# Reading a Nanobody Interface on MinC

The target is the septum site-determining protein MinC from Pseudomonadota, and the binder is a nanobody.

Target sequence: AASGGLMLKAPLRSGKAIVHPDGDVIVLGSVASGSEIIAAGSIHVYGTLRGRASAGALGNRGARIFCRKNEAELLAVDGWYVTAEEMEGVSRGKPVQAFLDGDALRVSTLS

Starting nanobody: QVQLQESGGGLVQAGGSLRLSCAASGNTDSLYIMGWYRQAPGKEREFVAAIYSGDNTLYADSVKGRFTISRDNAKNTVYLQMNSLKPEDTAVYYCASYGKPYWGQGTQVTVSS

Predicted complex (target, then binder):
């Protein structure tokens, strides 16, 4: 359910982390390189996502990650992830969503 | 390929402690997120704990405050310290890597009352 969502009304700065086991995480700002978001629900970054984001951390395969500009080090949903190297060229620098499509993490452009 | 080997399980009285180890071998340079899961007879496998690339941790509510996940990257080993054990913790415990998931063979933990 959506109850228990956490909203950060500031950028998540380098070396900081959000660990939210009770729902979604919403960041009204950018997420710095070297930072990490871990959420049981979906993750919404209204800014540039440069750090690491792990949605659906407690087995929620339906969770998604959204950002306005994808520069992520790592995106994960449930037990699946992709790294910056695996995302190179196609989805980087763009607004994206990341989600599980069967047994694969898919990153697609939001436009 | 990555191989995961769990150890440290056994029979323990309620209230006792055990420390599980998960040794990783093979191509371990991309093991960013590691976790522990457990499965009791007749039940679905359930999440226990995970340790993420920045060493941030996440626990199932049923074990929070009693279990601690940690790792030693120099040894490619992940640990689960289990304290204040209860009979309901009885299960086969599996180590898992995230991403291209690898699973160990499991180690039995039996907690007697």
């Amino acid at each position: 359910a959506a109850s228990g969502g956490l909203m950060l009304k500031a950028p998540l700065r380098s070396g900081k982390a959000i660990v939210h086991p009770d729902g979604d995480v919403i960041v009204l700002g950018s997420v710095a390189s070297g930072s990490e978001i871990i959420a049981a629900g979906s993750i919404h970054v209204y800014g540039t996502l440069r750090g690491r984001a792990s949605a659906g951390a407690l087995g929620n395969r339906g969770a998604r990650i959204f950002c306005r500009k994808n520069e992520a080090e790592l995106l994960a949903v449930d037990g699946w992830y992709v790294t910056a190297e695996e995302m190179e060229g196609v989805s980087r620098g763009k607004p994206v969503q990341a989600f599980l499509d069967g047994d694969a993490l898919r990153v697609s452009t939001l436009s | 390929q990555v191989q995961l080997q769990e150890s440290g399980g056994g029979l323990v009285q309620a209230g006792g402690s055990l420390r599980l180890s998960c040794a990783a071998s093979g191509n371990t340079d991309s093991l960013y997120i590691m976790g522990w899961y457990r499965q009791a007879p007749g039940k679905e496998r359930e999440f226990v704990a995970a340790i993420y690339s920045g060493d941030n941790t996440l626990y199932a509510d049923s074990v929070k405050g009693r279990f601690t996940i940690s790792r030693d990257n120099a040894k490619n080993t992940v640990y689960l310290q289990m304290n204040s054990l209860k009979p309901e913790d009885t299960a086969v415990y599996y180590c898992a890597s995230y991403g291209k998931p690898y699973w160990g063979q499991g180690t039995q933990v039996t907690v007697s009352s």

The structures and the verdicts below all come from a computational model scoring predicted interfaces; nothing was measured. Residues are numbered sequentially along each chain, not by an antibody scheme.

## CDR1 and CDR3 around the target's Y81

Variant 1 carried Y32I + T57M. In the starting design, the binder's Y32 (CDR1) packed against the target's L74 and Y81, while T57 (CDR2) only grazed V19. The predicted effect was negative, so the starting design remained the baseline. I32 kept its packing on Y81 but lost L74, M57 still only grazed V19, and the binder's Y98 let go of Y81. A likely reason is that isoleucine, smaller and not aromatic, covers less of this patch than tyrosine.

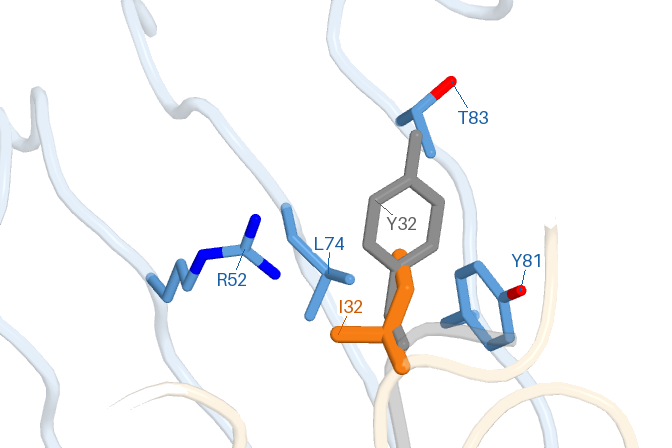
Close-up of Y32I, with the old side chain in gray, the new one in orange and the target's R52, L74, Y81 and T83 in blue. Throughout, dashed lines are the polar contacts of just the one model drawn; the text follows the consensus of the predictions, so the two can differ.

Variant 2 combined I33R + Y98G + G99N. I33 (CDR1) brushed the target's S54, L74, A76 and Y81. In CDR3, Y98 packed against D78, G79 and Y81, and G99 shared a backbone-to-backbone hydrogen bond with G79. By the model, this variant was more likely to bind, and it became the new baseline. R33's side chain hydrogen-bonded to the backbone of A57 and packed against G79. N99 packed on Y81 and hydrogen-bonded to E86, while G98 made only slight contact. Y32 also gained a hydrogen bond to E36. The new polar side chains may have helped by offering hydrogen bonds that isoleucine and glycine side chains cannot, but the three substitutions were not separated.

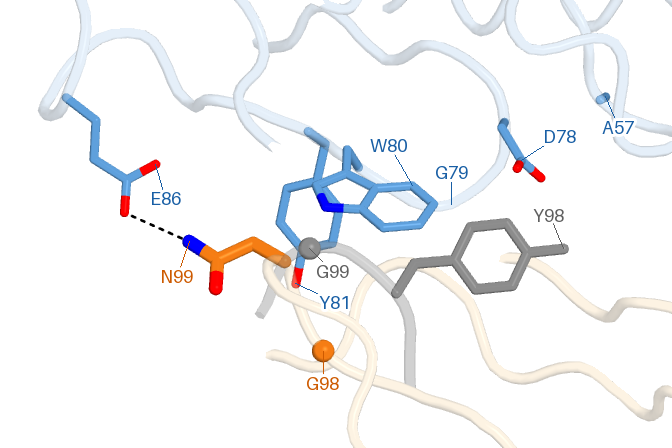
Close-up of Y98G and G99N beside the target's A57, D78, G79, W80, Y81 and E86.

Variant 3 tested Y52W + G98V + N99D. Y52 (CDR2) packed against the target's I38, G98 brushed G79 and Y81, and N99 held Y81 and E86. The modelled interface deteriorated badly, and the baseline stood. The model found no reliable placement for this binder, so its contacts cannot be compared residue by residue. One plausible contributor is D99, which would bring a negative charge towards the negatively charged E86.

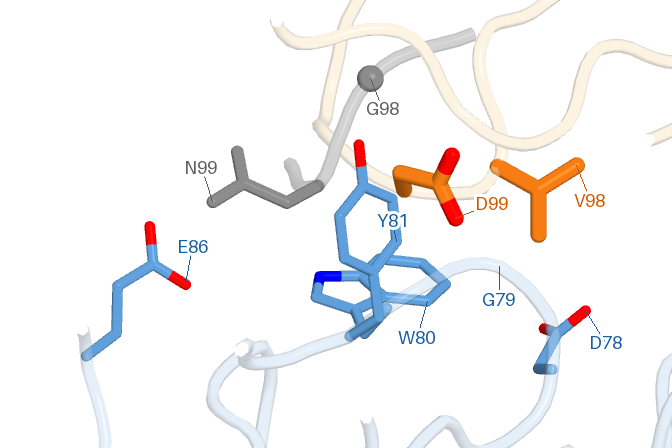
Close-up of G98V and N99D, laid onto the earlier design's pose, near the target's D78, G79, W80, Y81 and E86.

## CDR2 and its neighbors over the target's strands

Variant 4 introduced S30E + G54I. S30 (CDR1) grazed the target's Y81, and G54 (CDR2) had no lasting contact. The predicted effect was positive, and both substitutions were carried forward. I54 now packed against E36, whereas E30 still did no more than graze Y81. Nearby, Y32 gained a backbone hydrogen bond to Y81 and Y52 packed on S54, although N56 lost I38. Glycine has no side chain to pack with, so I54 probably added useful surface; E30's share is unclear.

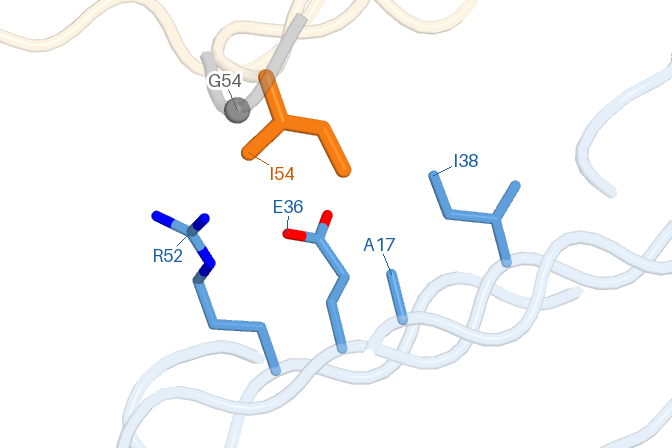
Close-up of G54I with the target's A17, E36, I38 and R52.

Variant 5 paired R33L + Y52F. In the new baseline, R33 hydrogen-bonded to the backbone of the target's A57 and D78, formed a salt bridge with D78 and packed on G79. Y52 packed against I38 and S54 and hydrogen-bonded to S54. This pair was expected to hurt binding severely, and the baseline was kept. L33 held nothing firmly, and F52 packed on E36 and I38 without the bond to S54. The binder's Y37 and P101 also lost their contacts with D78 and W80. The simplest inference is lost polar chemistry: leucine has no charge, and phenylalanine has no hydroxyl.

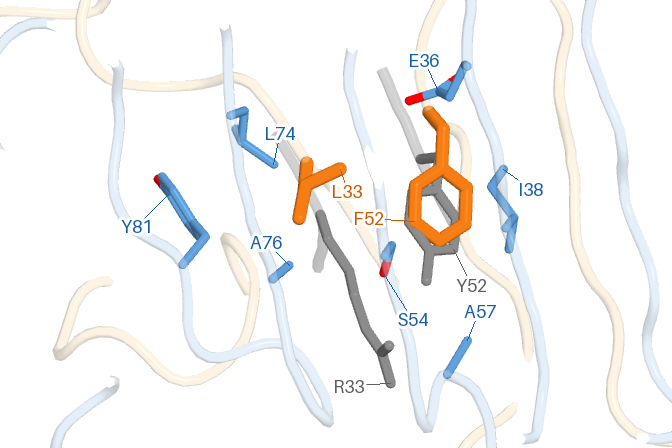
Close-up of R33L and Y52F among the target's E36, I38, S54, A57, L74, A76 and Y81.

Variant 6 brought together I54L + L58A + G98D. I54 packed on the target's E36, the binder's L58 (CDR2) packed against the target's A57 and L58, and G98 shared a backbone-to-backbone hydrogen bond with Y81. The model judged it far less likely to bind, leaving the baseline in place. L54 reached both E36 and R52, but A58 merely skimmed V19 and L58. D98 packed on G79 and Y81 without the backbone bond, and R33 lost its salt bridge. Alanine's small side chain may have left the nonpolar patch poorly covered, though three changes were made at once.

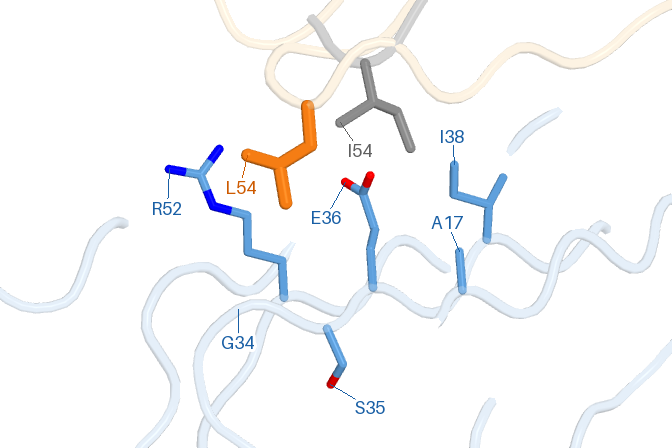
Close-up of I54L with the target's A17, G34, S35, E36, I38 and R52.

## The CDR1 pair, Y32 and R33

Variant 7 contained L31I + R33Q + N56S. L31 (CDR1) skimmed the target's Y81, R33 held A57, D78 and G79 as before, and N56 (CDR2) packed against V19. The modelled interface deteriorated, and the baseline did not change. Q33 just touched G79, and S56 exchanged V19 for a hydrogen bond to E36. S53 gained hydrogen bonds to E36 and R52, but Y32 lost its packing on E36 and its backbone bond to Y81. Glutamine is polar but uncharged, so it cannot replace arginine's salt bridge with D78, a probable part of the loss.

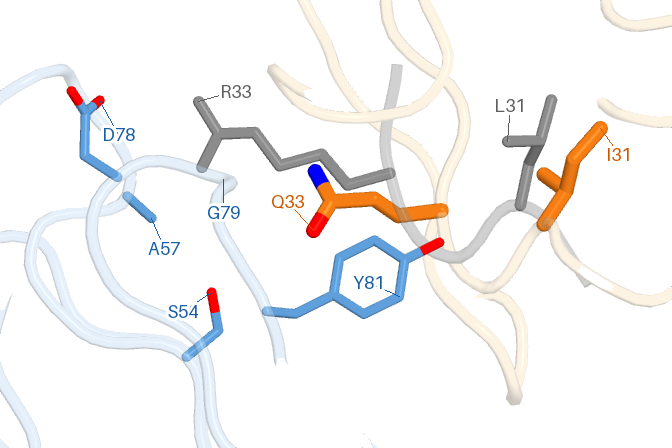
Close-up of L31I and R33Q near the target's S54, A57, D78, G79 and Y81.

Variant 8 joined Y32W + S97I. Y32 hydrogen-bonded to the target's E36, packed across E36, R52, S54, L74 and Y81, and made a backbone hydrogen bond to Y81. S97 (CDR3) only brushed Y81. The predicted effect was close to neutral, so the baseline stayed. W32 packed on L74, A76 and Y81 but lost the bond to E36, and R33 lost its salt bridge and its bonds to the target's backbone. Meanwhile, N99's side chain bonded to the backbone of D78, and L58 reached P21. Tryptophan's large aromatic surface may have offset some of the losses, but the contacts do not settle why the balance came out even.

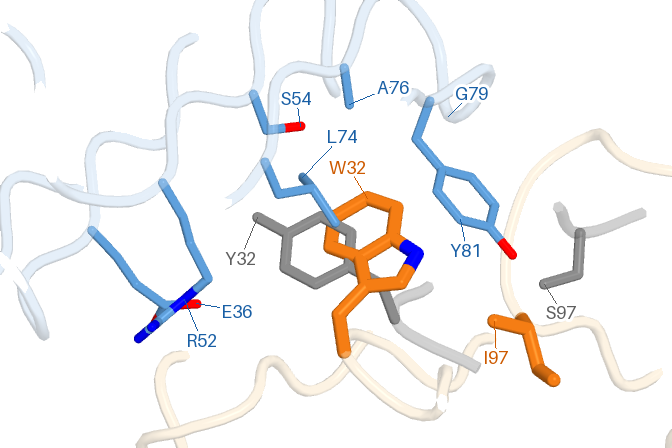
Close-up of Y32W and S97I with the target's E36, R52, S54, L74, A76, G79 and Y81.

Variant 9 revisited two positions with Y32I + I54L. Y32 had its broad set of contacts centered on the target's E36 and Y81, and I54 packed on E36. The model expected this to hurt binding greatly, and the baseline was retained. I32 packed only on L74 and Y81, L54 barely met E36, and R33 lost its salt bridge with D78. Isoleucine has neither tyrosine's ring nor its hydroxyl, which fits the narrower contact at position 32.

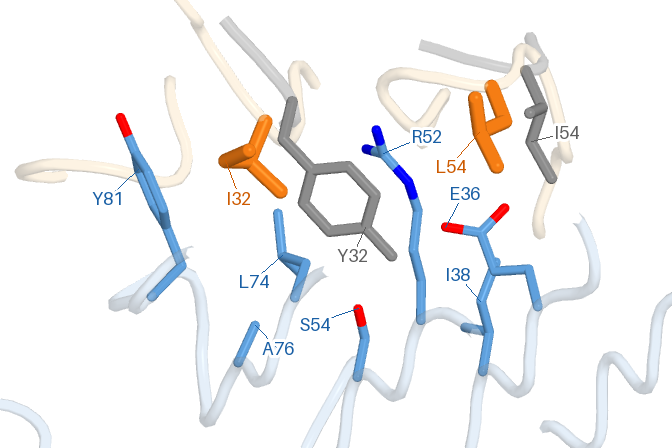
Close-up of Y32I and I54L around the target's E36, I38, R52, S54, L74, A76 and Y81.

Variant 10 had R33I + G98D. R33 held the target's A57, D78 and G79, and G98 kept its backbone-to-backbone bond with Y81. Binding was predicted to be much less likely, so neither substitution was adopted. No dependable placement emerged, and the new contacts are therefore unknown. Isoleucine cannot form arginine's salt bridge with D78, which may account for part of the drop.

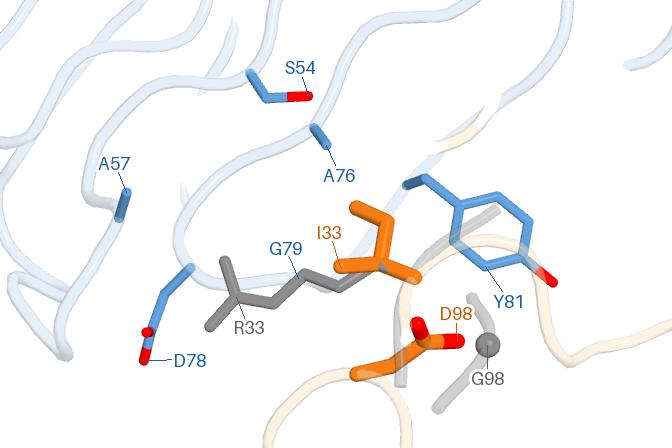
Close-up of R33I and G98D near the target's S54, A57, A76, D78, G79 and Y81.

Variant 11 changed E30L + Y32D + L58I. E30 skimmed the target's Y81, Y32 spanned E36 to Y81, and the binder's L58 packed on the target's A57 and L58. The predicted effect was strongly negative, and the baseline held. D32 formed a salt bridge with R52 and still packed on L74 and Y81, while I58 kept its old partners and added P21. Yet R33 lost its salt bridge with D78, and Y52 lost its bond to S54. Aspartate also puts a negative charge where tyrosine had bonded to the acidic E36, a likely cost that the new salt bridge did not repay.

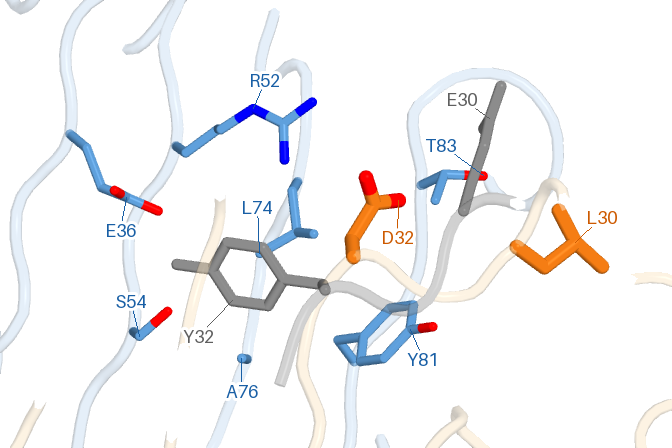
Close-up of E30L and Y32D with the target's E36, R52, S54, L74, A76, Y81 and T83.

Variant 12 tried Y32F + R33N + P101E. Y32 and R33 had the contacts already described, and P101 (CDR3) packed against the target's W80. The modelled interface was far worse, and the baseline went unchanged. Again the model gave no trustworthy placement. Phenylalanine lacks the hydroxyl and asparagine the positive charge, so both CDR1 changes removed polar options; which of the three mattered most cannot be told.

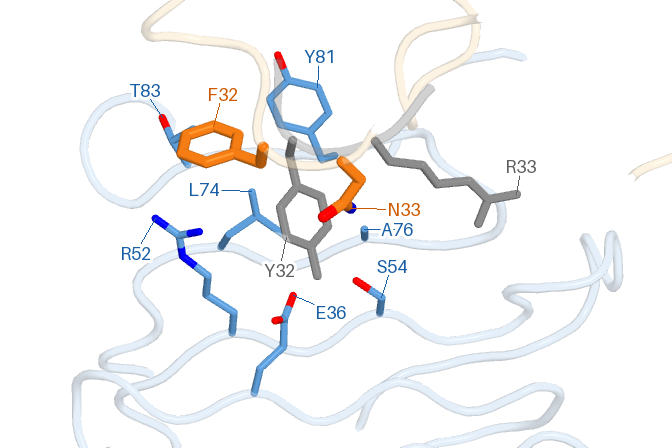
Close-up of Y32F and R33N near the target's E36, R52, S54, L74, A76, Y81 and T83.

## CDR2 beside V19 and I38, and the CDR3 tip

Variant 13 placed valine at three positions: S53V + N56V + S97V. S53 brushed the target's R52, N56 packed on V19, and S97 grazed Y81. The model rated this variant more likely to bind, and it became the baseline. V56 packed against both V19 and I38, V53 still only brushed R52, and V97 had no lasting contact. Y32's backbone bond to Y81 and Y52's packing on S54 were lost. Nonpolar valine suits nonpolar V19 and I38 better than asparagine does, which makes V56 the most visible candidate for the gain, though not a proven one.

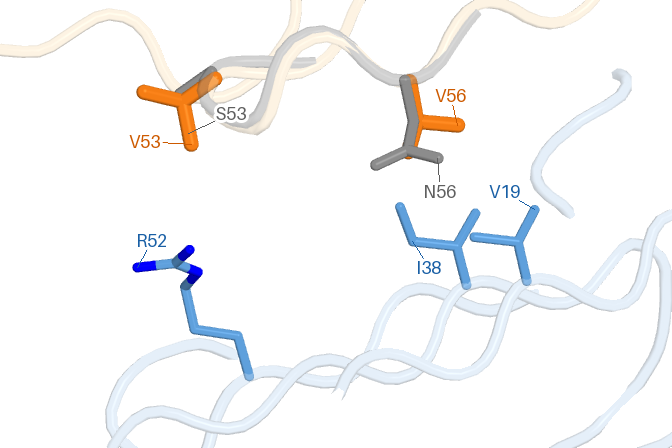
Close-up of S53V and N56V with the target's V19, I38 and R52.

Variant 14 carried R33E + Y52W + V53M. R33 bonded to the backbone of the target's A57, bridged to D78 and packed on G79; Y52 packed on I38 and bonded to S54; V53 skimmed R52. A large loss was predicted, and the baseline remained. The binder shifted on the target. E33 only brushed S54 and G79, W52 kept I38 but not the bond to S54, and M53 grazed E36. Reversing the charge at position 33 would set glutamate against the acidic D78, a reasonable partial explanation.

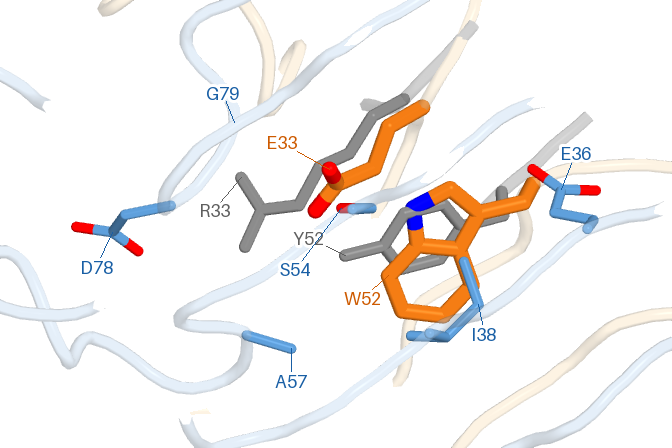
Close-up of R33E and Y52W among the target's E36, I38, S54, A57, D78 and G79.

Variant 15 made T28I + N99G. T28 (CDR1) had no lasting contact. N99 packed on the target's Y81, hydrogen-bonded to E86 and shared a backbone-to-backbone bond with Y81. The predicted effect was positive, and both substitutions joined the baseline. G99, the residue originally at this position, kept the backbone bond but gave up the side-chain contacts. I28 touched nothing firmly, while Y32 regained its backbone bond to Y81. These contacts do not fully explain the improvement.

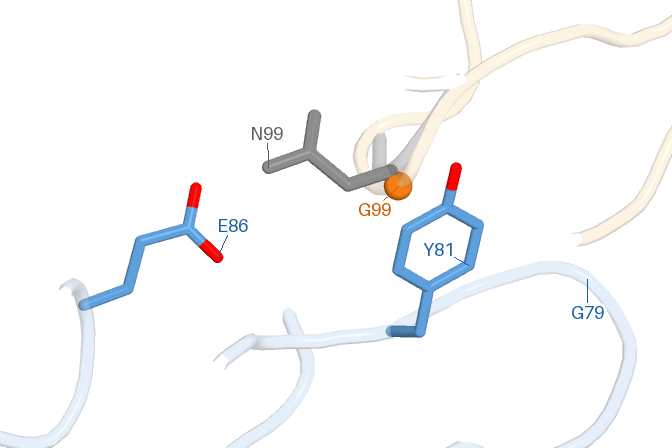
Close-up of N99G beside the target's G79, Y81 and E86.

Variant 16 tested R33N + P101W. R33 now bonded to the backbone of the target's A57 and packed on G79, and P101 packed on W80. By the model, binding became far less likely, and the baseline was preserved. W101 still packed on W80, but N33 only brushed G79, and the backbone bonds from Y32 and G99 to Y81 disappeared. Asparagine's shorter side chain probably could not replace arginine's reach.

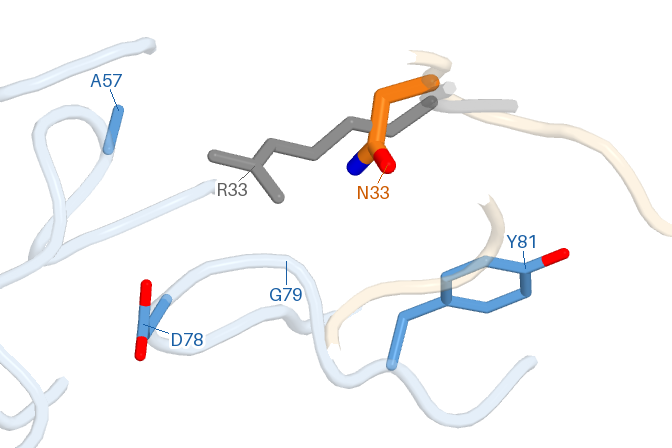
Close-up of R33N with the target's A57, D78, G79 and Y81.

Variant 17 mixed Y32G + V56F + P101Y. Y32 bonded to the target's E36 and packed on E36, R52, L74 and Y81, V56 packed on V19 and I38, and P101 packed on W80. The modelled interface deteriorated sharply, so the baseline survived. No reliable placement was found. Glycine at position 32 would remove the whole side chain from a busy contact area, a likely contributor.

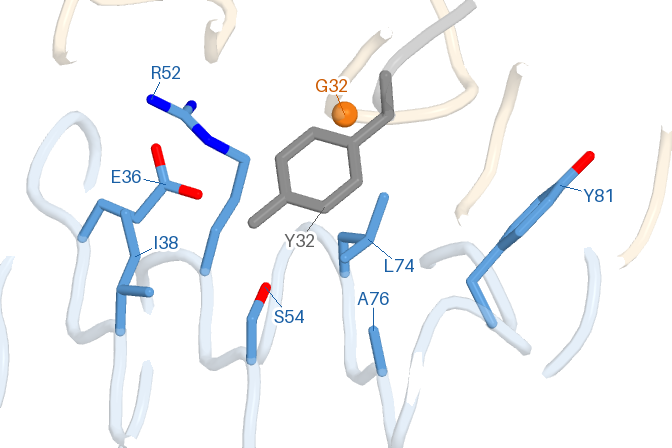
Close-up of Y32G with the target's E36, I38, R52, S54, L74, A76 and Y81.

Variant 18 assembled Y52F + L58E + P101R. Y52 packed on the target's I38 and bonded to S54, the binder's L58 packed on the target's A57 and L58, and P101 packed on W80. The predicted effect was heavily negative, and the baseline was not replaced. Once more, the placement was too uncertain to read contacts from. Glutamate would bring a charge to a nonpolar patch, which may explain part of the result.

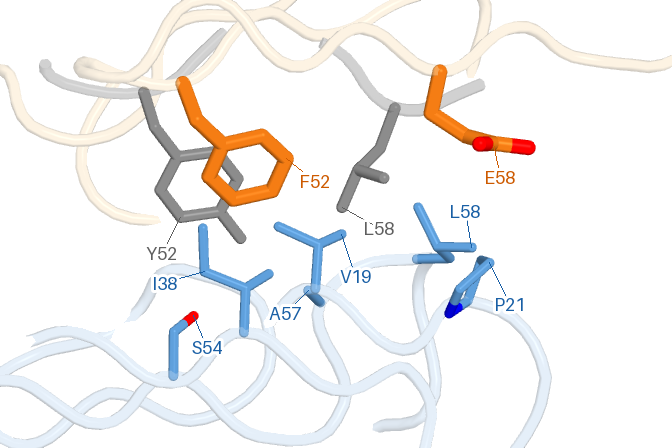
Close-up of Y52F and L58E near the target's V19, P21, I38, S54, A57 and L58.

## The whole interface

The best design overall was the baseline set by variant 15. The model rates it far more likely to bind than the starting design and is confident in its predicted interface.

Final nanobody: QVQLQESGGGLVQAGGSLRLSCAASGNIDELYRMGWYRQAPGKEREFVAAIYVIDVTLYADSVKGRFTISRDNAKNTVYLQMNSLKPEDTAVYYCAVGGKPYWGQGTQVTVSS

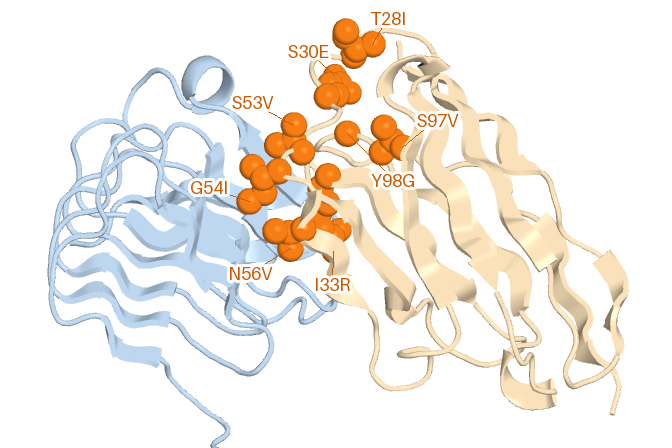
The whole final complex, with the target in pale blue, the binder in pale orange and the side chains that differ from the start as orange spheres.

## What this target wants from a binder

The predictions favor a large aromatic side chain at binder position 32, facing the target's E36, R52, L74 and Y81. Tyrosine is the safest choice; tryptophan came out about even, while isoleucine, aspartate, glycine and phenylalanine appeared only in losing variants. At position 33 they favor arginine, near A57, G79 and the acidic D78. Every replacement there lost, whether nonpolar, uncharged polar or acidic, though always alongside other changes.

In CDR2, tyrosine at position 52 can pack on I38 and bond to S54; neither tryptophan nor phenylalanine appeared in a winner. Nonpolar side chains suit the rest of this surface: isoleucine at 54, valine at 56 by V19 and I38, and leucine at 58 against A57 and L58. Shrinking or charging position 58 is best avoided, and even isoleucine there fell within a losing set.

In CDR3, the favored pattern is glycine at 98 and 99, with a backbone bond to Y81, and proline at 101 against W80. Bulk or acid at 98 and acid at 99 accompanied losses, as did every change at 101. None of these substitutions was tested alone, so each preference is a well-motivated starting point, not an isolated effect.